# Mutating a minibinder against an archaeal nicotinamide-nucleotide adenylyltransferase

An arginine on a helix sat in the middle of this site on nicotinamide-nucleotide adenylyltransferase from Saccharolobus solfataricus. The starting design, a 79-residue minibinder, met it with both side chains and backbone, laying its β-strands across the helix and nearby loops.

Target sequence: MSRGLYPGRFQPFHLGHLNVIKWSLERVDELIILVGSSQESHTVTNPFTAGERVEMIRNSLKDVGMDLSRIYIIPMPDILMNNIWAHYVSTYTPKFEVVFARNPLVVRIFKEAGYKVEIPPAFNREKYNSTYIRRLIILNDNWSELVPKPVYKYILEIKGDQRLREIVGTDK

Starting binder: GSIEVTRYGGWTFRIRMRGSDGRVTNVYVLQDDDDPDKMYVGIRSSDGSKLQSPRMDRDETAAFLAEVIEEFRRRDRRR

Predicted structure:
Amino acid sequence: MSRGLYPGRFQPFHLGHLNVIKWSLERVDELIILVGSSQESHTVTNPFTAGERVEMIRNSLKDVGMDLSRIYIIPMPDILMNNIWAHYVSTYTPKFEVVFARNPLVVRIFKEAGYKVEIPPAFNREKYNSTYIRRLIILNDNWSELVPKPVYKYILEIKGDQRLREIVGTDK
Amino acid sequence: GSIEVTRYGGWTFRIRMRGSDGRVTNVYVLQDDDDPDKMYVGIRSSDGSKLQSPRMDRDETAAFLAEVIEEFRRRDRRR
């Protein structure tokens, strides 16, 4: 039995993230989806709460028929000391053998702590990019094709698109 | 006219430009979540016009913003 760790902020969860999860589960029996910066919400860079992000992820995995018994979704607050971050993560998660990450700092931290790190393939990173999606939301342009349908529906339901526009003051 | 900057952290901020004619243009600079050396710029004006930059590095972003601000000042001066 093998288990991977997939860290991300998921602000919001998008189709690139979903594709990485599918790719990851072809390589391991179980996957821990680590929702980082779980203490952050209601900012330009982190508009959604950790609970909202967990809902987005869970609903999306369910919608595509994924076996949820293979998945852990674990929110994780930041800490100030990068040099112990891998140990900190390992304390609050089930054991994992491999980290799936592209962010250079994340890759470096886990490699220095002795973990195997695999860089996932890129899935249309120009468009499947949380920052790009947030820009579309701010400009009130169409972002529905870049996220799973449950994410699109959920963000509208909680008025999360309006939340982000209010934070940046688009009309004022 | 006036120019105001609101900072949201790092390379994420808004430049709001108010022309003497009352026209407002908002420039949003969003630092990429996964690559801190990359930014996306979006522009929205009160007349409904919008513009989106490609994904740009810091030097490209700085140059783009300089051109946008210079054009705003040129246009505002003509009035």
């Amino acid at each position: 039995m093998s288990r991977g760790l997939y860290p991300g902020r998921f602000q919001p969860f998008h189709l690139g993230h979903l594709n990485v999860i599918k790719w990851s589960l072809e390589r391991v029996d179980e996957l821990i989806i680590l929702v980082g910066s779980s203490q952050e919400s209601h900012t330009v860079t982190n508009p959604f709460t950790a609970g909202e992000r967990v809902e987005m992820i869970r609903n999306s995995l369910k919608d595509v028929g994924m076996d949820l018994s293979r998945i852990y979704i674990i929110p994780m607050p930041d800490i100030l000391m990068n040099n112990i971050w891998a140990h900190y993560v390992s304390t609050y998660t089930p054991k994992f053998e491999v980290v799936f990450a592209r962010n250079p700092l994340v890759v470096r931290i886990f490699k220095e702590a002795g973990y195997k790190v695999e860089i996932p393939p890129a899935f249309n990173r120009e468009k499947y990019n949380s920052t790009y999606i947030r820009r579309l939301i701010i400009l009130n342009d169409n972002w529905s094709e870049l996220v799973p349908k449950p994410v699109y529906k959920y963000i509208l339901e909680i008025k999360g698109d309006q939340r982000l526009r209010e934070i940046v003051g688009t009309d004022k | 006219g006036s120019i105001e900057v609101t900072r949201y952290g790092g390379w994420t901020f808004r430049i709001r430009m108010r022309g003497s004619d009352g026209r407002v243009t908002n420039v949003y600079v969003l630092q990429d979540d996964d690559d801190p050396d990359k930014m996306y710029v979006g522009i929205r004006s009160s007349d409904g016009s919008k513009l989106q930059s490609p994904r740009m590095d810091r030097d490209e972003t700085a140059a783009f913003l300089a051109e946008v601000i210079e054009e705003f000042r040129r246009r505002d001066r003509r009035r």

All structures and outcomes here were computed, and none was confirmed by experiment. Each variant was made from, and compared with, the best design up to that point, called the parent.

## 1. Tyr8 to Phe

Mutating the binder's Tyr8 to Phe was predicted to improve binding. On the first strand, tyrosine had rested against the target's Val44; phenylalanine kept that contact and also reached the target's Val168. Shedding the hydroxyl probably let the ring settle between these nonpolar side chains. This variant became the parent.

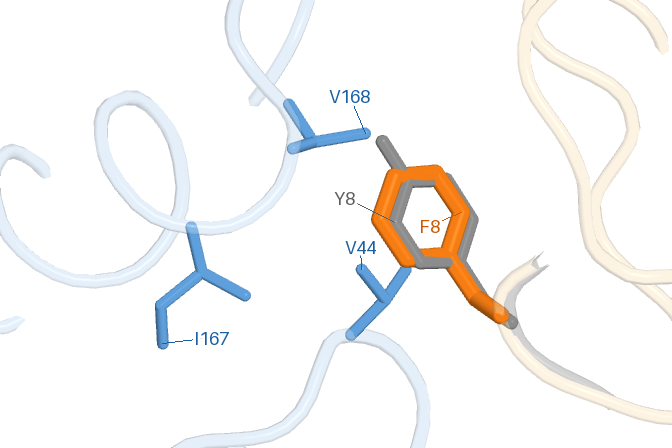
Tyr8 to Phe beside the target's Val44, Ile167 and Val168, with the old side chain gray, the new one orange and target residues blue. Each close-up shows one of several predicted models, with close polar atoms joined by dashes; the text goes by what most predictions agree on, which may be fewer bonds.

## 2. Thr12 to Val

Changing Thr12 to Val left predicted binding about the same. Both side chains leaned on the target's Val44 from the second strand. They are similar in size and branching, and the threonine hydroxyl seemed to matter little. The parent kept Thr12.

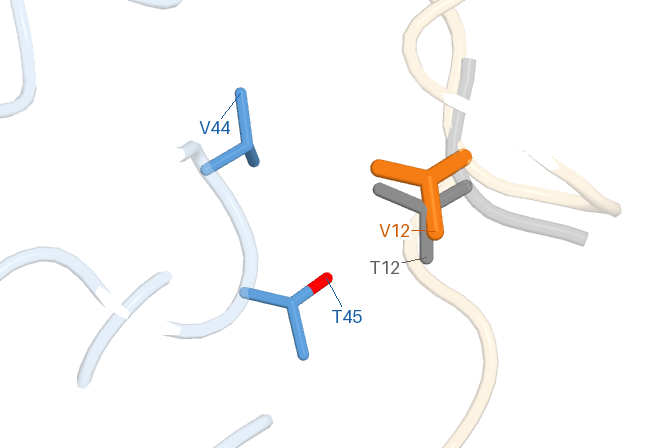
Thr12 to Val near the target's Val44 and Thr45.

## 3. Asp32 to Tyr and Tyr40 to Arg

Together, Asp32 to Tyr and Tyr40 to Arg were predicted to impair binding severely. The binder's loop residue Asp32 had hydrogen-bonded to the target's Asn129. Tyr40, on the fourth strand, had bonded to the target's Asn129 and Glu126 backbone while lying against Thr131, Tyr132 and Arg135.

The variant could not be placed reliably. A new positive charge beside the target's Arg135 might have been unfavorable, as might a bulky ring in the loop, but the effects could not be separated.

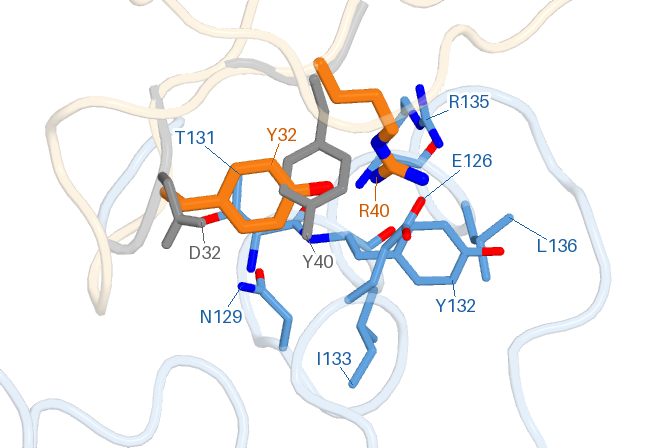
Asp32 to Tyr and Tyr40 to Arg, overlaid on the parent's pose near the target's Glu126, Asn129, Tyr132 and Arg135.

## 4. Val41 to Glu and Gln52 to Asp

The variant combining Val41 to Glu with Gln52 to Asp was predicted to impair binding. Position 41 kept its backbone hydrogen bond to the target's Arg135. On the fifth strand, Gln52 had hydrogen-bonded to the target's Arg135 and Asp141 and pressed against Leu139; aspartate held only a salt bridge to Arg135.

That bridge evidently did not pay for the changes. Desolvating the new acids, or bringing them near the target's Asp141, could have been costly.

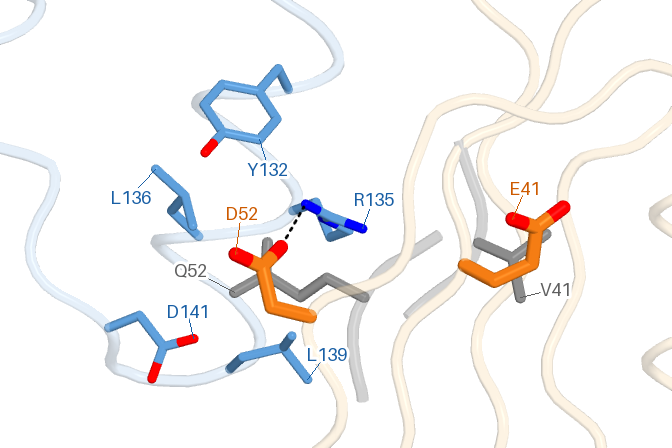
Val41 to Glu and Gln52 to Asp around the target's Arg135, Leu139 and Asp141.

## 5. Tyr40 to His

Predicted binding hardly moved with Tyr40 to His. The smaller ring still lay against the target's Thr131, Tyr132 and Arg135 but gave up the hydrogen bonds to Glu126 and Asn129. The binder's Arg55 gained a salt bridge to the target's Glu126, which may have compensated. Tyr40 stayed.

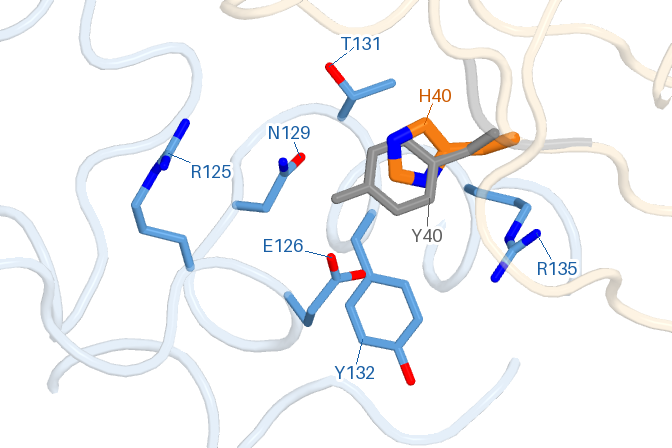
Tyr40 to His among the target's Glu126, Asn129, Thr131, Tyr132 and Arg135.

## 6. Phe8 to Leu

Replacing Phe8 with Leu was predicted to impair binding sharply. Leucine still touched the target's Val44 and Val168, so the local contacts did not explain the drop. Elsewhere, the binder's Arg14 lost a hydrogen bond to the target's Gly169, Leu30 lost contact with the target's Ile138, and Asp33 packed less closely with the target's Arg9. The broad ring may have helped seat the whole sheet.

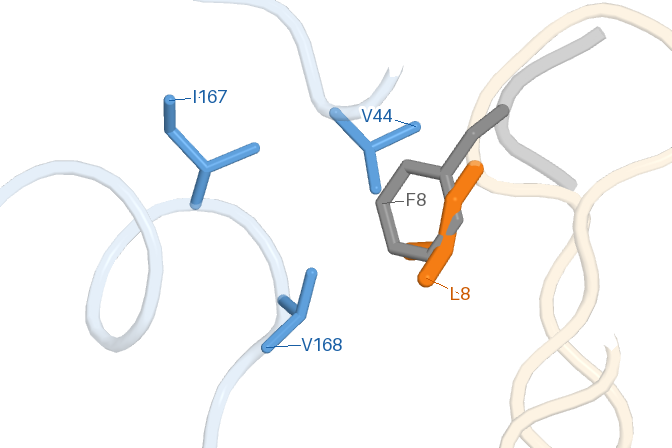
Phe8 to Leu next to the target's Val44, Ile167 and Val168.

## 7. Gln52 to Ala

Trimming Gln52 to Ala was predicted to improve binding. Glutamine's hydrogen bonds to the target's Arg135 and Asp141 disappeared, and alanine only grazed Arg135 and Leu139. The binder's Tyr40 also lost its bond to the target's Asn129.

The contacts offered no explanation for the gain. Perhaps the flexible polar side chain had cost more to order and desolvate than its bonds returned. Ala52 was carried forward.

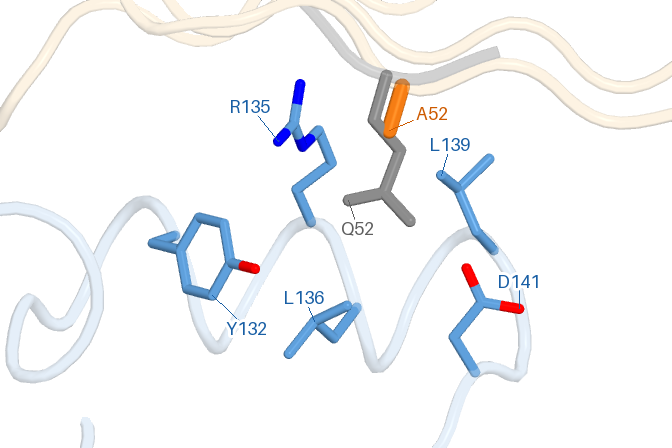
Gln52 to Ala facing the target's Arg135, Leu139 and Asp141.

## 8. Thr12 to Met and Arg44 to Trp

A large impairment of binding was predicted for Thr12 to Met paired with Arg44 to Trp. Thr12 had sat against the target's Val44, while the binder's Arg44, on the fourth strand, had merely brushed the target's Ile138, Leu139 and Asn140. No dependable complex emerged. Either the longer methionine or the bulky indole could have crowded the interface.

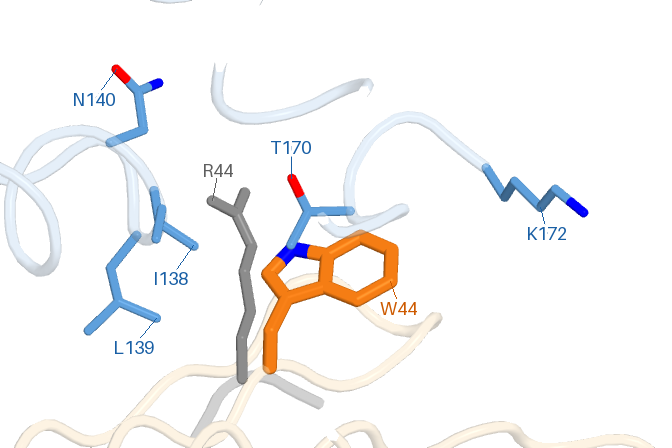
Arg44 to Trp near the target's Ile138, Leu139, Asn140 and Thr170.

## 9. Tyr28 to Trp

Enlarging Tyr28 to Trp was predicted to impair binding. From the third strand, tyrosine had covered a mostly nonpolar patch formed by the target's Ile138, Leu139, Val168 and Thr170. Tryptophan added a hydrogen bond to the Val168 backbone but lost Thr170, suggesting that the larger ring fitted less well.

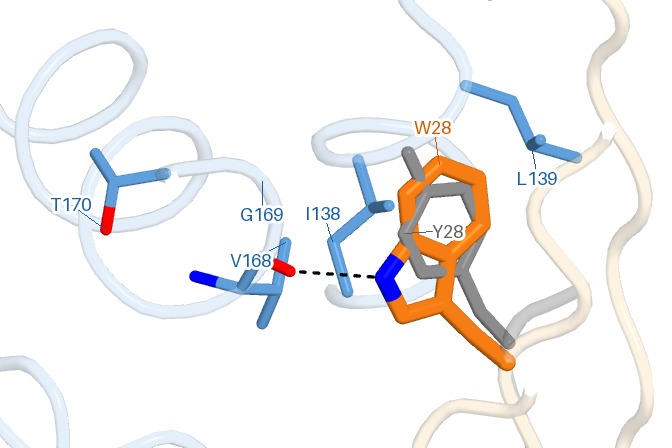
Tyr28 to Trp against the target's Ile138, Leu139, Val168 and Thr170.

## 10. Ser53 to Gly and Arg55 to His

Ser53 to Gly with Arg55 to His made no appreciable difference to predicted binding. Glycine preserved the loop's backbone hydrogen bond to the target's Arg135. Histidine removed a positive charge near the target's Arg125 but found no lasting partner. Any relief may have been offset as the binder's Tyr28 and Asp33 lost packing with the target's Leu139 and Arg9, respectively. Neither mutation was kept.

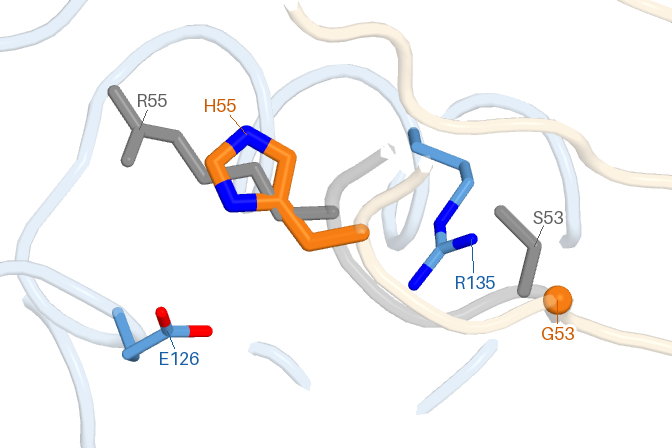
Ser53 to Gly and Arg55 to His near the target's Glu126 and Arg135.

## 11. Arg14 to Leu and Asp33 to His

When Arg14 went to Leu and Asp33 to His, binding was predicted to be heavily impaired. Arg14, on the second strand, had hydrogen-bonded to the backbone of the target's Val168 and Gly169. Asp33 had bridged the target's Arg9 and Arg134 from a loop and bonded to Thr131.

The variant had no trustworthy placement. Leucine's side chain cannot donate hydrogen bonds and histidine lacks the negative charge, so either loss could have been responsible.

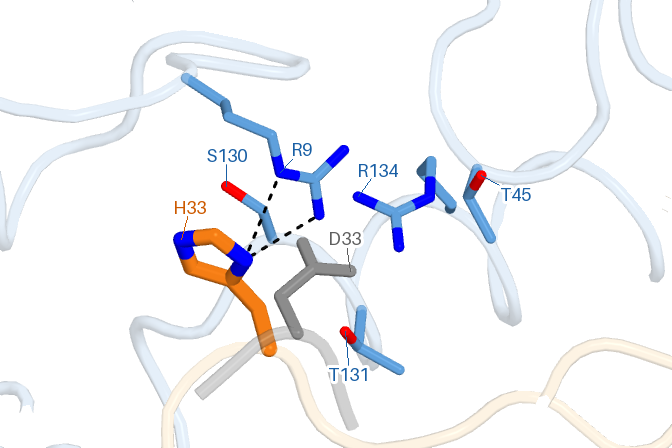
Asp33 to His among the target's Arg9, Thr131 and Arg134.

## 12. Leu51 to Tyr

Swapping Leu51 for Tyr was predicted to leave binding essentially unchanged. Both residues only skimmed the target's Leu139 from the fifth strand, so the ring apparently had little surface to use. Leu51 remained.

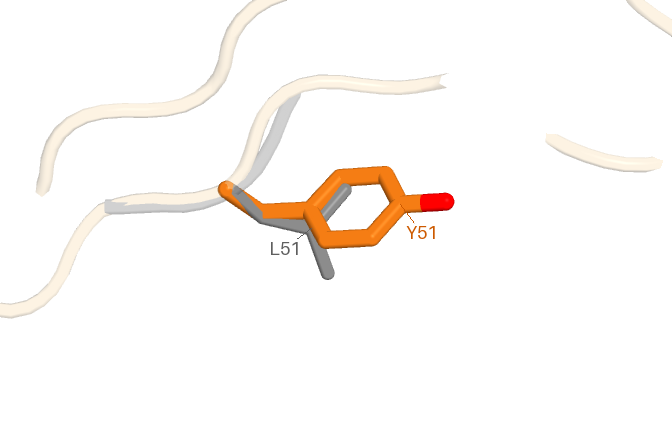
Leu51 to Tyr, with no target residue near enough to be drawn.

## 13. Phe8 to Arg

Phe8 to Arg was predicted to impair binding greatly. Arginine kept contact with the target's Val44 and traded packing against Val168 for hydrogen bonds to the backbone of Ile167, Val168, Thr170 and Lys172. The binder's Arg14 gained a salt bridge to the target's Asp171, but Glu4 came close to that same acid, and Tyr28 slipped off the target's Leu139. The new polar contacts seemed a poor substitute for a ring between the valines.

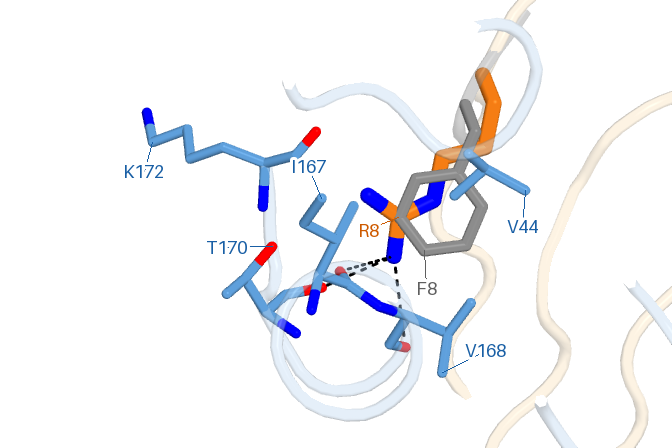
Phe8 to Arg beside the target's Val44, Ile167, Val168, Thr170 and Lys172.

## 14. Tyr28 to Phe and Arg44 to Leu

The combination of Tyr28 to Phe and Arg44 to Leu was predicted to improve binding. Phenylalanine retained the target's Ile138, Leu139, Val168 and Thr170 and added Arg135. Leucine settled against the target's Leu139 and Thr170, where arginine had made only glancing contact nearby. The binder's Asn26 also came to rest against the target's Thr170, while Tyr40 lost its bond to the target's Glu126.

A more continuous nonpolar face probably suited this patch, although neither mutation could be credited alone. Both entered the parent.

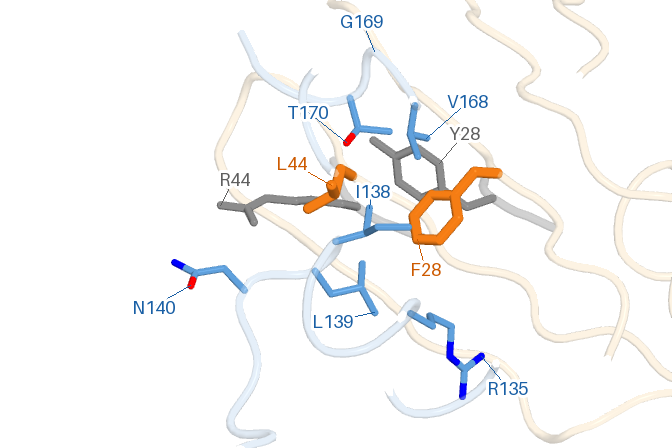
Tyr28 to Phe and Arg44 to Leu over the target's Arg135, Ile138, Leu139, Val168 and Thr170.

## 15. Phe28 to Trp

With Phe28 mutated to Trp, the prediction was impaired binding. The indole again bonded to the target's Val168 backbone, this time losing Arg135 and Leu139. The binder's Leu44 and Asn26 lost their packing too, although Tyr40 regained its bond to the target's Glu126. As before, tryptophan appeared too large for the patch.

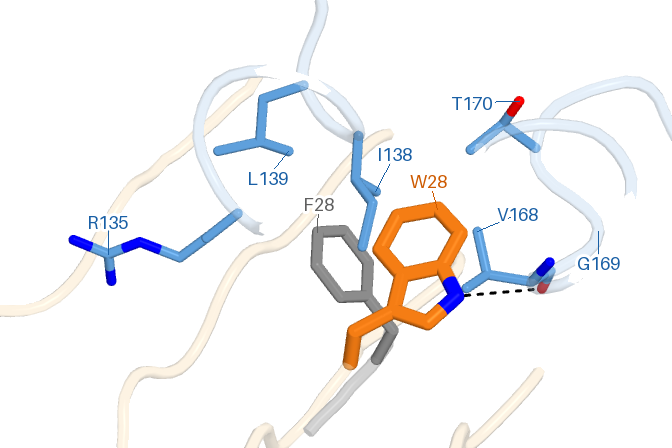
Phe28 to Trp by the target's Arg135, Ile138, Leu139, Val168 and Thr170.

## 16. Arg14 to Asn and Gly42 to Arg

Introducing Arg14 to Asn alongside Gly42 to Arg was predicted to impair binding substantially. The binder shifted to another pose. Arg14 had bonded to the target's Val168 backbone, whereas asparagine engaged Arg135. Gly42 had lain just within reach of the target's Arg135 and Leu139 on the fourth strand; arginine met Tyr132 instead. Either losing an anchor or adding charged bulk beside the helix might have displaced the sheet.

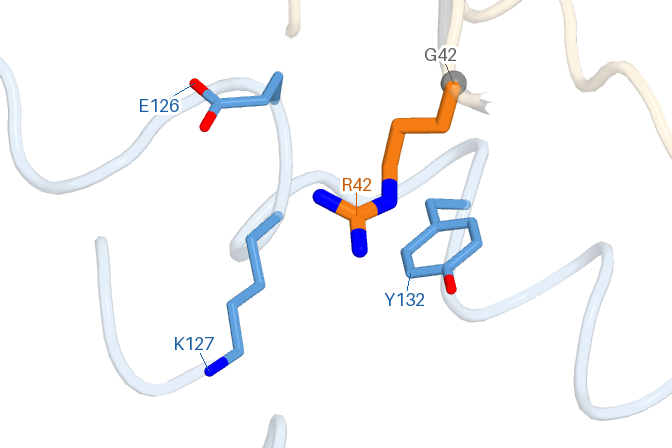
Gly42 to Arg near the target's Glu126, Lys127 and Tyr132, with the parent overlaid on the new pose.

## The best design and what the target favored

Variant 14 was best overall, carrying Tyr8 to Phe, Tyr28 to Phe, Arg44 to Leu and Gln52 to Ala. It was predicted to bind far better than the start, with a confidently modelled interface.

Final binder: GSIEVTRFGGWTFRIRMRGSDGRVTNVFVLQDDDDPDKMYVGILSSDGSKLASPRMDRDETAAFLAEVIEEFRRRDRRR

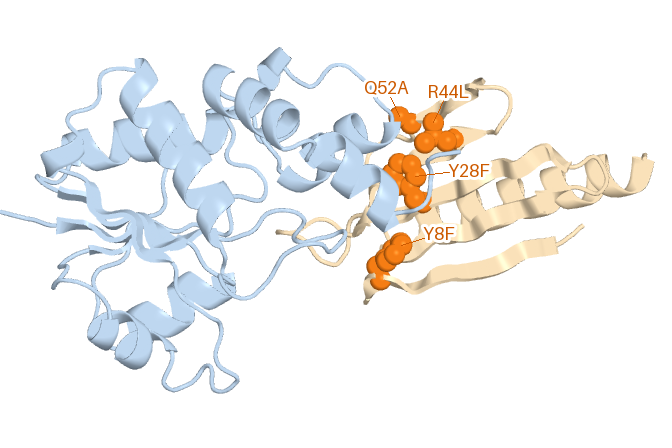
The final complex, with the target pale blue, the binder pale orange and side chains that differ from the start as orange spheres.

The predictions favored a fitted nonpolar core. Binder position 8 did best with phenylalanine against the target's Val44 and Val168. Phe28 and Leu44, tested together, suited the target's patch of Ile138, Leu139 and Thr170, with the binder's Leu30 alongside. Position 52 preferred a small alanine to glutamine. Position 12 accepted threonine or valine, and position 40 a tyrosine or histidine ring.

Polar contacts framed that core. The target's Arg135 bonded to the binder's backbone at 41 and 53, Arg9 and Arg134 paired with the binder's Asp33, and Asp141 with the binder's Lys50. The binder's Arg14 and Asp32 held the target's Val168 backbone and Asn129, respectively. Variants replacing Arg14, Asp32 or Asp33 fared badly, though always with a second mutation, so keeping these residues was the cautious reading.

The predictions argued against leucine or arginine at binder position 8 and tryptophan at 28, and less conclusively against new charges near the target's Arg135 or more bulk at binder positions 12, 42 and 44. Extra hydrogen bonds and salt bridges were not favored when they came at the expense of nonpolar packing.